Engineer: The target is a high-potential iron-sulfur protein from Betaproteobacteria: MPPISRRRLIQIAPLLCAGLANAQSQALLQEDDDEAKATGYHADAAKVDKAKFPKYAAGQTCANCQLYAPDGNKPSGGCALFYGKDVLAKGWCNAWEKKA

The starting binder is a nanobody: DVQLVESGGGLVQAGGSLRLSCAASGFTFGTIAQYWGRQAPGKGREWVSGIINRIGFIAYASSVKGRFTISRDNAKNTLYLQMNNLKPEDTALYYCAKAPDEGGSNPFRGGLHYWGQGTQVTVSS

The two are predicted to dock like this:
């Protein structure tokens, strides 16, 4: 049994991990992507339609969201909700949660 | 160690239902986002549904909204996907995934997400 601390499924999932490297750059989430539409993601929080998203308030962005993982000084970073894609720090989605 | 084990897949006729389970261990229950994804042969991975239990957030891809329901049983540390009115285009390997725990540094951004081996769902017409 391989005691790989981050994965317990080495024996079963070669296609899930085949050819992937942990150092690969992350694609940027597009507003037209299904997960972006499903969560109300906008690349610019200032353009969020508050009538459609009553949770939104000025000042809420990915940059101050609990789910955001900064990438150095870049204007984009990772988001815990979206595997394999980065989000803009100035963006917003309906999963926004104030960073503790 | 984080471990995710999917189950509940199988062969079902169009219009039928299946309930997928994802048993999780090795992380604090109720942490950050969990989600279901799927991959059909010859196609890229598709995000299906996500949940952030702490804030009561749930979202669905448009292709499954109204037919699939994501839920979680905190006591059993298990994520579910109830799939109703299944269609042949829902045929795929379904996997559950967990986002990385909170942390500033992320040298392996894609690799810090955890996912299971998957469970096969096949919908016959």
């Amino acid at each position: 049994m391989p005691p790989i601390s981050r994965r317990r499924l080495i024996q079963i999932a070669p296609l899930l991990c085949a050819g992937l490297a942990n150092a690969q750059s992350q694609a940027l989430l597009q507003e037209d992507d299904d997960e972006a539409k499903a969560t109300g993601y906008h690349a610019d929080a200032a353009k969020v339609d508050k009538a459609k998203f009553p949770k939104y308030a000025a000042g809420q962005t990915c940059a101050n969201c609990q789910l955001y993982a900064p990438d150095g000084n870049k204007p984009s970073g990772g988001c815990a909700l979206f595997y394999g894609k980065d989000v803009l720090a100035k963006g917003w989605c309906n999963a926004w949660e104030k960073k503790a | 160690d984080v471990q995710l084990v999917e189950s509940g897949g199988g062969l079902v006729q169009a219009g039928g239902s299946l309930r997928l389970s994802c048993a999780a261990s090795g992380f604090t229950f109720g942490t950050i986002a969990q989600y279901w994804g799927r991959q059909a042969p010859g196609k890229g991975r598709e995000w299906v549904s996500g949940i952030i239990n702490r804030i009561g957030f749930i979202a669905y891809a448009s292709s499954v909204k109204g037919r699939f329901t994501i839920s979680r049983d905190n006591a059993k540390n298990t994520l579910y996907l109830q799939m109703n009115n299944l269609k042949p285009e829902d045929t795929a390997l379904y996997y559950c995934a967990k986002a990385p725990d909170e942390g500033g540094s992320n040298p392996f951004r894609g690799g810090l997400h955890y996912w299971g081996q998957g469970t096969q769902v096949t919908v016959s017409s």

Where do they meet?

Analyst: Numbering each chain sequentially, the binder's CDR loops and framework cover target Leu67, Ala80, Leu81 and Tyr83, reach a helix at Ala38, and form salt bridges to Asp71, Asp86 and Glu97. All structures and outcomes here are predictions, and experiments might disagree.

Engineer: R54F replaces a CDR2 salt bridge to target Glu97, and A59I enlarges a CDR2 alanine against target Ala38. Harmful or helpful?

Analyst: Predicted harmful, with no reliable pose. Lost charge pairing or crowding at the helix could be responsible.

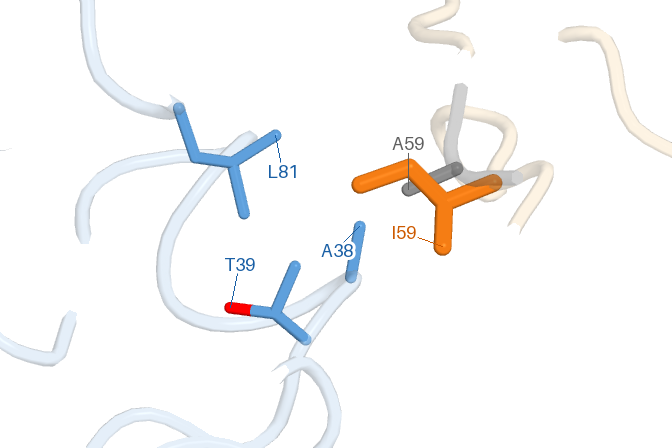
Binder A59I near target Ala38, Thr39 and Leu81, with the old side chain gray, the new orange and target residues blue. Throughout, dashed lines are the polar contacts of just the one model drawn; a bond that most other predictions lack is treated as absent in the text.

Engineer: I55K changes a CDR2 contact with target Ala95 and Glu97; H113M changes a CDR3 contact with target Ala80 and Tyr83. Is binding less tight?

Analyst: Yes, less tight in the prediction. No dependable pose emerges to show which mutation matters.

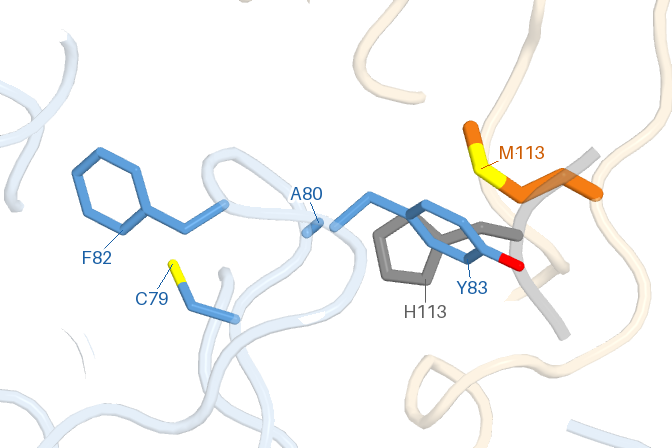
Binder H113M beside target Ala80 and Tyr83.

Engineer: G30R replaces a CDR1 glycine without lasting contacts, and G111I a CDR3 glycine grazing target Asn22. Is this an improvement on the baseline?

Analyst: Yes, a large predicted improvement, and both enter the baseline. The binder shifts, and its Ile111 meets target Ala69, Gly78, Cys79 and Ala80. This added nonpolar packing is the likelier cause, since binder Arg30 holds no contact, but neither is tested alone.

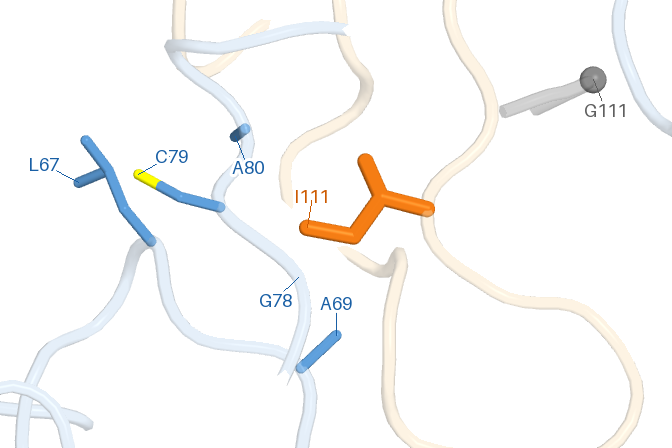
Binder G111I near target Ala69 and Ala80, with the old binder overlaid on the new pose.

Engineer: R54N removes the bridge to target Glu97, and H113Y enlarges the ring against target Ala80 and Tyr83. Do they help or harm?

Analyst: They harm predicted binding greatly. Binder Asn54 hydrogen-bonds to target Gln66, and binder Tyr113 to target Cys79's backbone while touching Tyr83. The pose moves, separating binder Ile32 from target Leu67. The new bonds apparently cannot repay the losses.

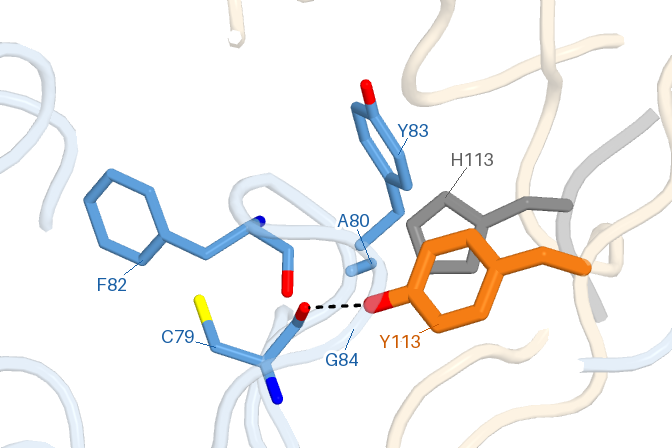
Binder H113Y beside target Cys79 and Tyr83.

Engineer: A59V adds bulk against target Ala38, and H113W against target Ala80 and Tyr83. Does the grip loosen?

Analyst: Yes, the predicted grip is far weaker, with no trustworthy pose. Either site may lack room.

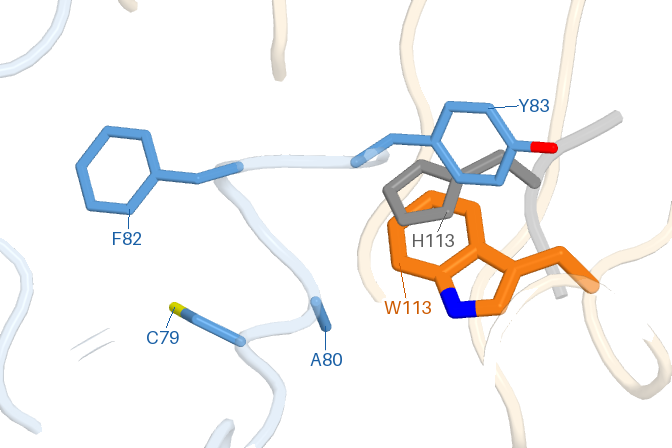
Binder H113W near target Ala80 and Tyr83.

Engineer: A33V enlarges a CDR1 residue on target Ala80 and Leu81; I52V trims a CDR2 residue on target Leu67 and Leu81. Does this mutant beat the baseline?

Analyst: No, it is predicted roughly equal and is not kept. In a shifted pose, binder Val33 adds target Leu67 while binder Val52 loses target Leu81, perhaps an even trade.

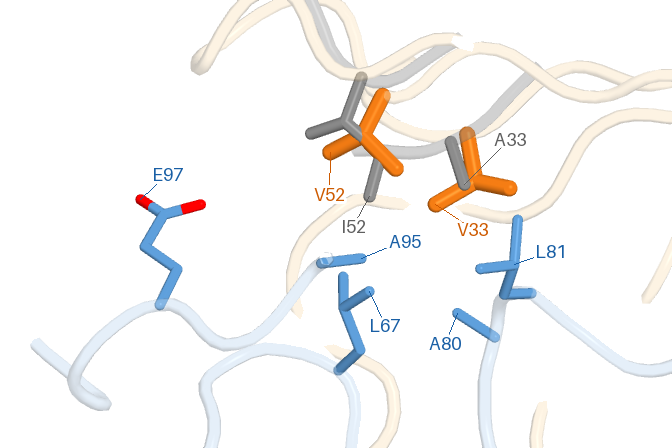
Binder I52V and A33V around target Leu67, Ala80 and Leu81.

Engineer: Y35F removes a hydroxyl from a CDR1 ring skimming target Ala80, Leu81 and Tyr83. I111Q puts an amide at the contact with target Ala69 and Gly78 through Ala80. Helpful or harmful?

Analyst: Harmful, as modelled. The binder moves: its Phe35 meets target Tyr83 and its His113 hydrogen-bonds to target Ala80's backbone, but its Gln111 finds no stable partner. Losing the isoleucine's packing probably hurts.

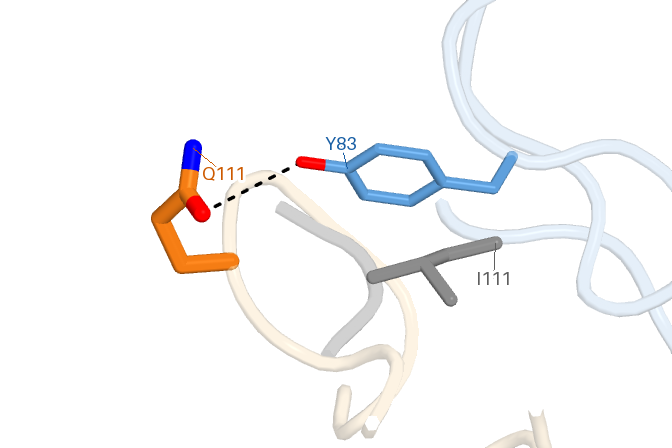
Binder I111Q and target Tyr83, with the old binder overlaid on the new pose.

Engineer: I52F puts a ring at the contact with target Leu67 and Leu81, and L112Q replaces a CDR3 leucine against target Arg8. Is the target held less tightly?

Analyst: Yes, far less tightly by prediction, and the pose is uncertain. The ring may be too bulky, though the lost leucine could also matter.

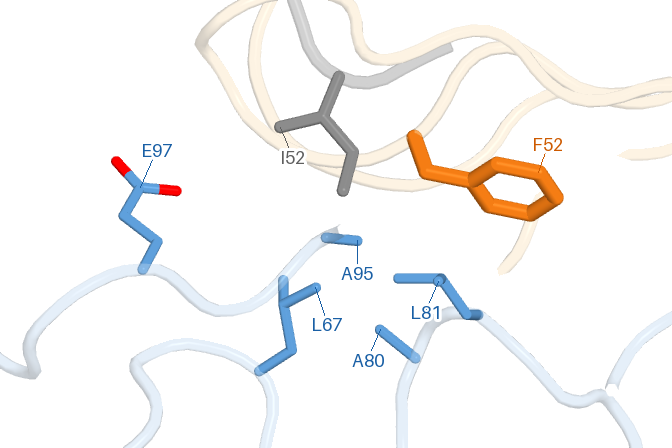
Binder I52F beside target Leu67 and Leu81.

Engineer: R54H changes the arginine bridging to target Glu97, and R109E reverses a CDR3 charge resting against target Arg8. An improvement?

Analyst: No, computed binding is about equal, so the baseline stays. With the pose shifted, binder His54 touches and hydrogen-bonds to target Glu97, possibly substituting for the bridge. Binder Glu109 only brushes target Ser5.

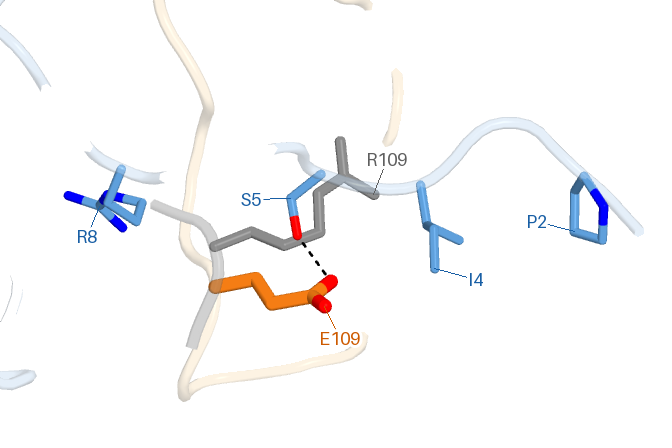
Binder R109E near target Ser5 and Arg8.

Engineer: A59N alters the contact with target Ala38, and R109V the one with target Arg8. Does the complex gain or suffer?

Analyst: It is predicted to suffer badly, without a credible pose. Position 109 has tolerated change, so suspicion falls on enlarging binder Ala59.

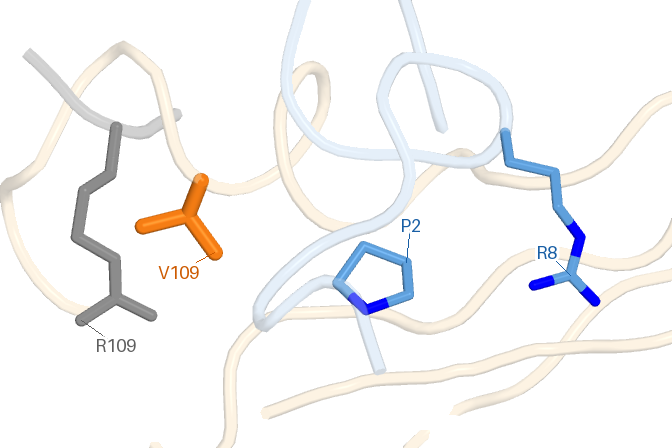
Binder R109V near target Pro2 and Arg8.

Engineer: Y35W enlarges the ring skimming target Ala80, Leu81 and Tyr83, and I52W the residue on target Leu67 and Leu81. Is binding weaker?

Analyst: Yes, predicted binding is much weaker. Binder Trp35 reaches target Tyr83, and binder Trp52 target Thr39 and Leu81. Their bulk seems to displace the binder: its Ala33 leaves target Leu81, its Trp47 loses a hydrogen bond to that residue's backbone, and its Ile111 leaves target Ala69.

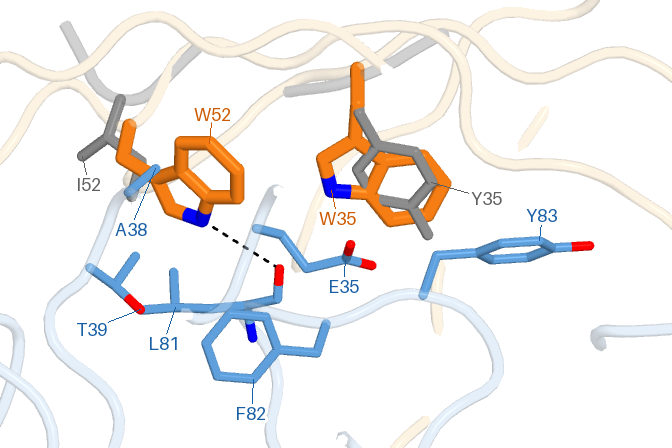
Binder I52W and Y35W near target Thr39, Leu81 and Tyr83, with the old binder overlaid on the new pose.

Engineer: In CDR1, I32L reshapes a contact with target Leu67, and Q34E charges a residue with no regular target partner. Is this better than the baseline?

Analyst: Yes, a predicted improvement, and both carry forward. Binder Leu32 lies against target Gln66 and Ala80, while binder Glu34 stays unengaged. The adjusted pose may explain the gain, as binder Tyr35 now meets target Leu81 and hydrogen-bonds to target Tyr83's backbone.

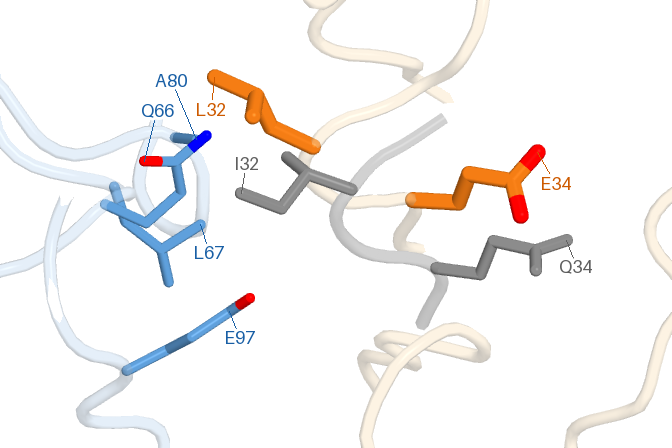
Binder I32L and Q34E with target Gln66, Leu67 and Ala80.

Engineer: A33G removes the methyl on target Ala80 and Leu81, and I55R replaces the isoleucine against target Glu97. Harmful or helpful?

Analyst: Very harmful in the prediction, leaving no convincing pose. Lost packing may contribute, as may a positive charge near target Lys55, which would also fit I55K.

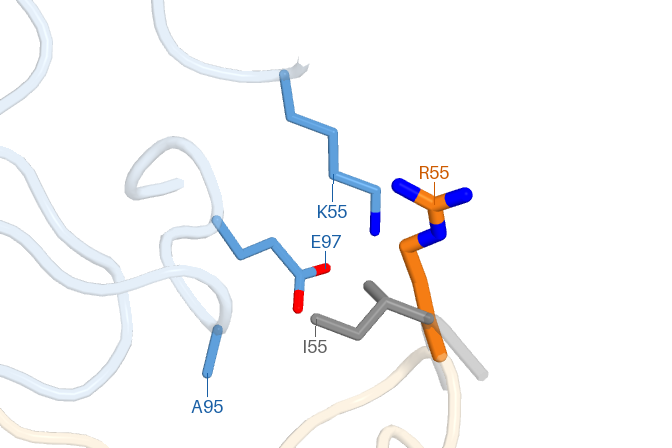
Binder I55R near target Lys55, Ala95 and Glu97.

Engineer: F57E replaces a CDR2 ring on target Thr39, Asn94 and Ala95; D101N neutralizes a CDR3 residue grazing target Gln66. Does affinity fall?

Analyst: Yes, predicted affinity falls sharply. Binder Glu57 forms a salt bridge with target Lys55, and binder Asn101 hydrogen-bonds to target Gln66. As the pose changes, CDR2 gains contacts with target Ala95 and Glu97, but binder Tyr35 loses target Leu81 and Tyr83. The lost aromatic packing seemingly outweighs these gains.

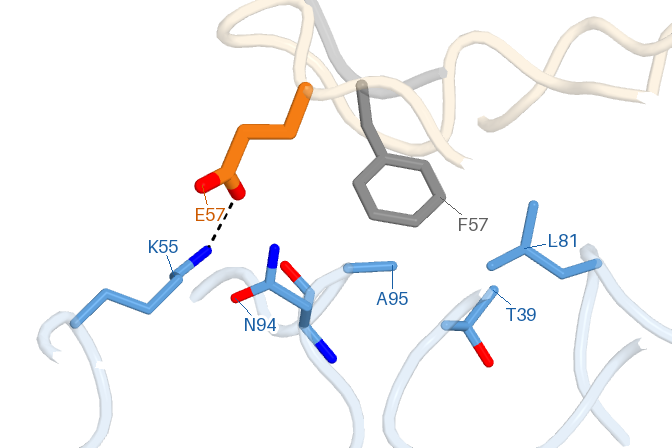
Binder F57E among target Thr39, Lys55 and Asn94.

Engineer: In CDR3, F108W enlarges a ring without persistent contacts, and R109L removes a salt bridge to target Asp71. Any improvement?

Analyst: No, roughly equal as modelled, and neither is kept. The pose shifts and neither residue engages the target, suggesting that bridge is dispensable.

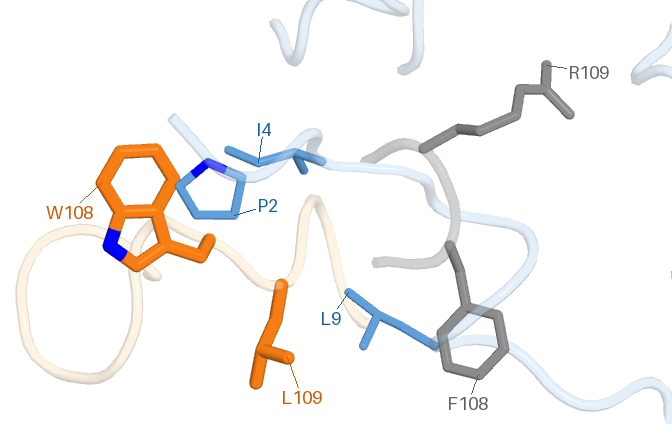
Binder R109L and F108W with target Pro2, Ile4 and Leu9, the old binder overlaid on the new pose.

Engineer: P100V and F108G replace CDR3 residues that both lack lasting target contacts. Do they help or harm?

Analyst: They are predicted to help, and both are kept. Neither new residue holds a contact. The binder resettles, its Ile55 gaining target Ala95 and its Phe57 target Leu81, while its Tyr35 loses target Tyr83. Contacts do not clearly explain the gain; a more flexible loop might.

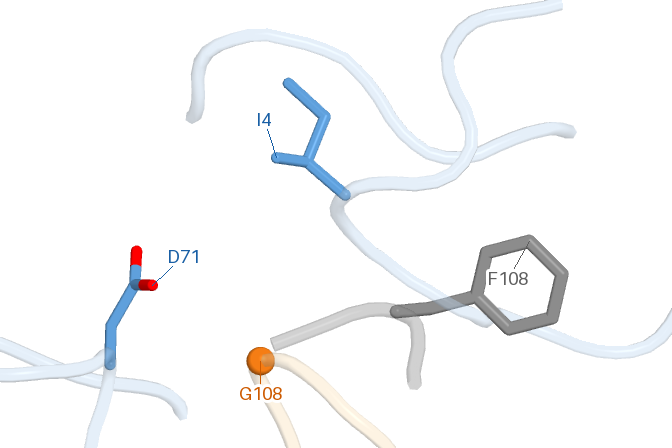
Binder F108G with target Ile4 and Asp71, the old binder overlaid on the new pose.

Engineer: Which design is best overall?

Analyst: The mutant carrying G30R, I32L, Q34E, P100V, F108G and G111I, predicted to bind far better than the start, with a confidently modelled interface: DVQLVESGGGLVQAGGSLRLSCAASGFTFRTLAEYWGRQAPGKGREWVSGIINRIGFIAYASSVKGRFTISRDNAKNTLYLQMNNLKPEDTALYYCAKAVDEGGSNPGRGILHYWGQGTQVTVSS

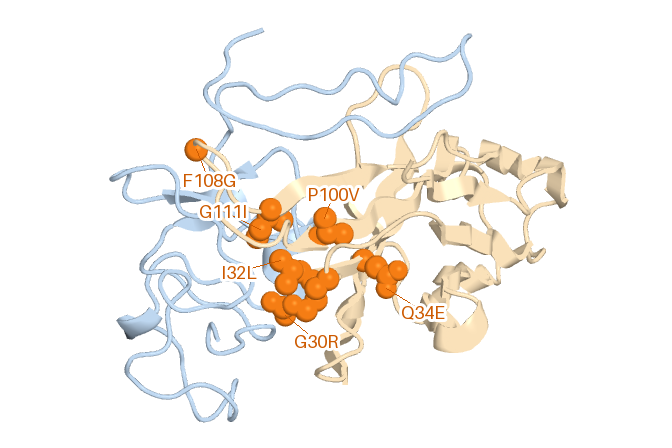
The final complex, with the target pale blue, the binder pale orange and side chains changed from the start as orange spheres.

Engineer: What does this target want from a binder?

Analyst: The predictions favor close nonpolar packing over target Leu67, Ala69, Ala80 and Leu81. On the binder, that means isoleucine at 111, alanine or valine at 33, isoleucine or valine at 52, and Tyr35. Around these, they favor keeping the binder's Ile55, aromatic Phe57, small Ala59 and His113, with arginine or histidine at 54 to engage target Glu97. Framework Trp47 and Trp115 also pack against the target but are untested.

They disfavor large rings at binder position 52, anything bigger than alanine at 59, positive charge at 55, and trading packing at 57 or 111 for polar groups. Residues outside the interface are worth varying, since they may adjust the pose. Every mutant pairs two mutations, so each single-position preference remains an inference.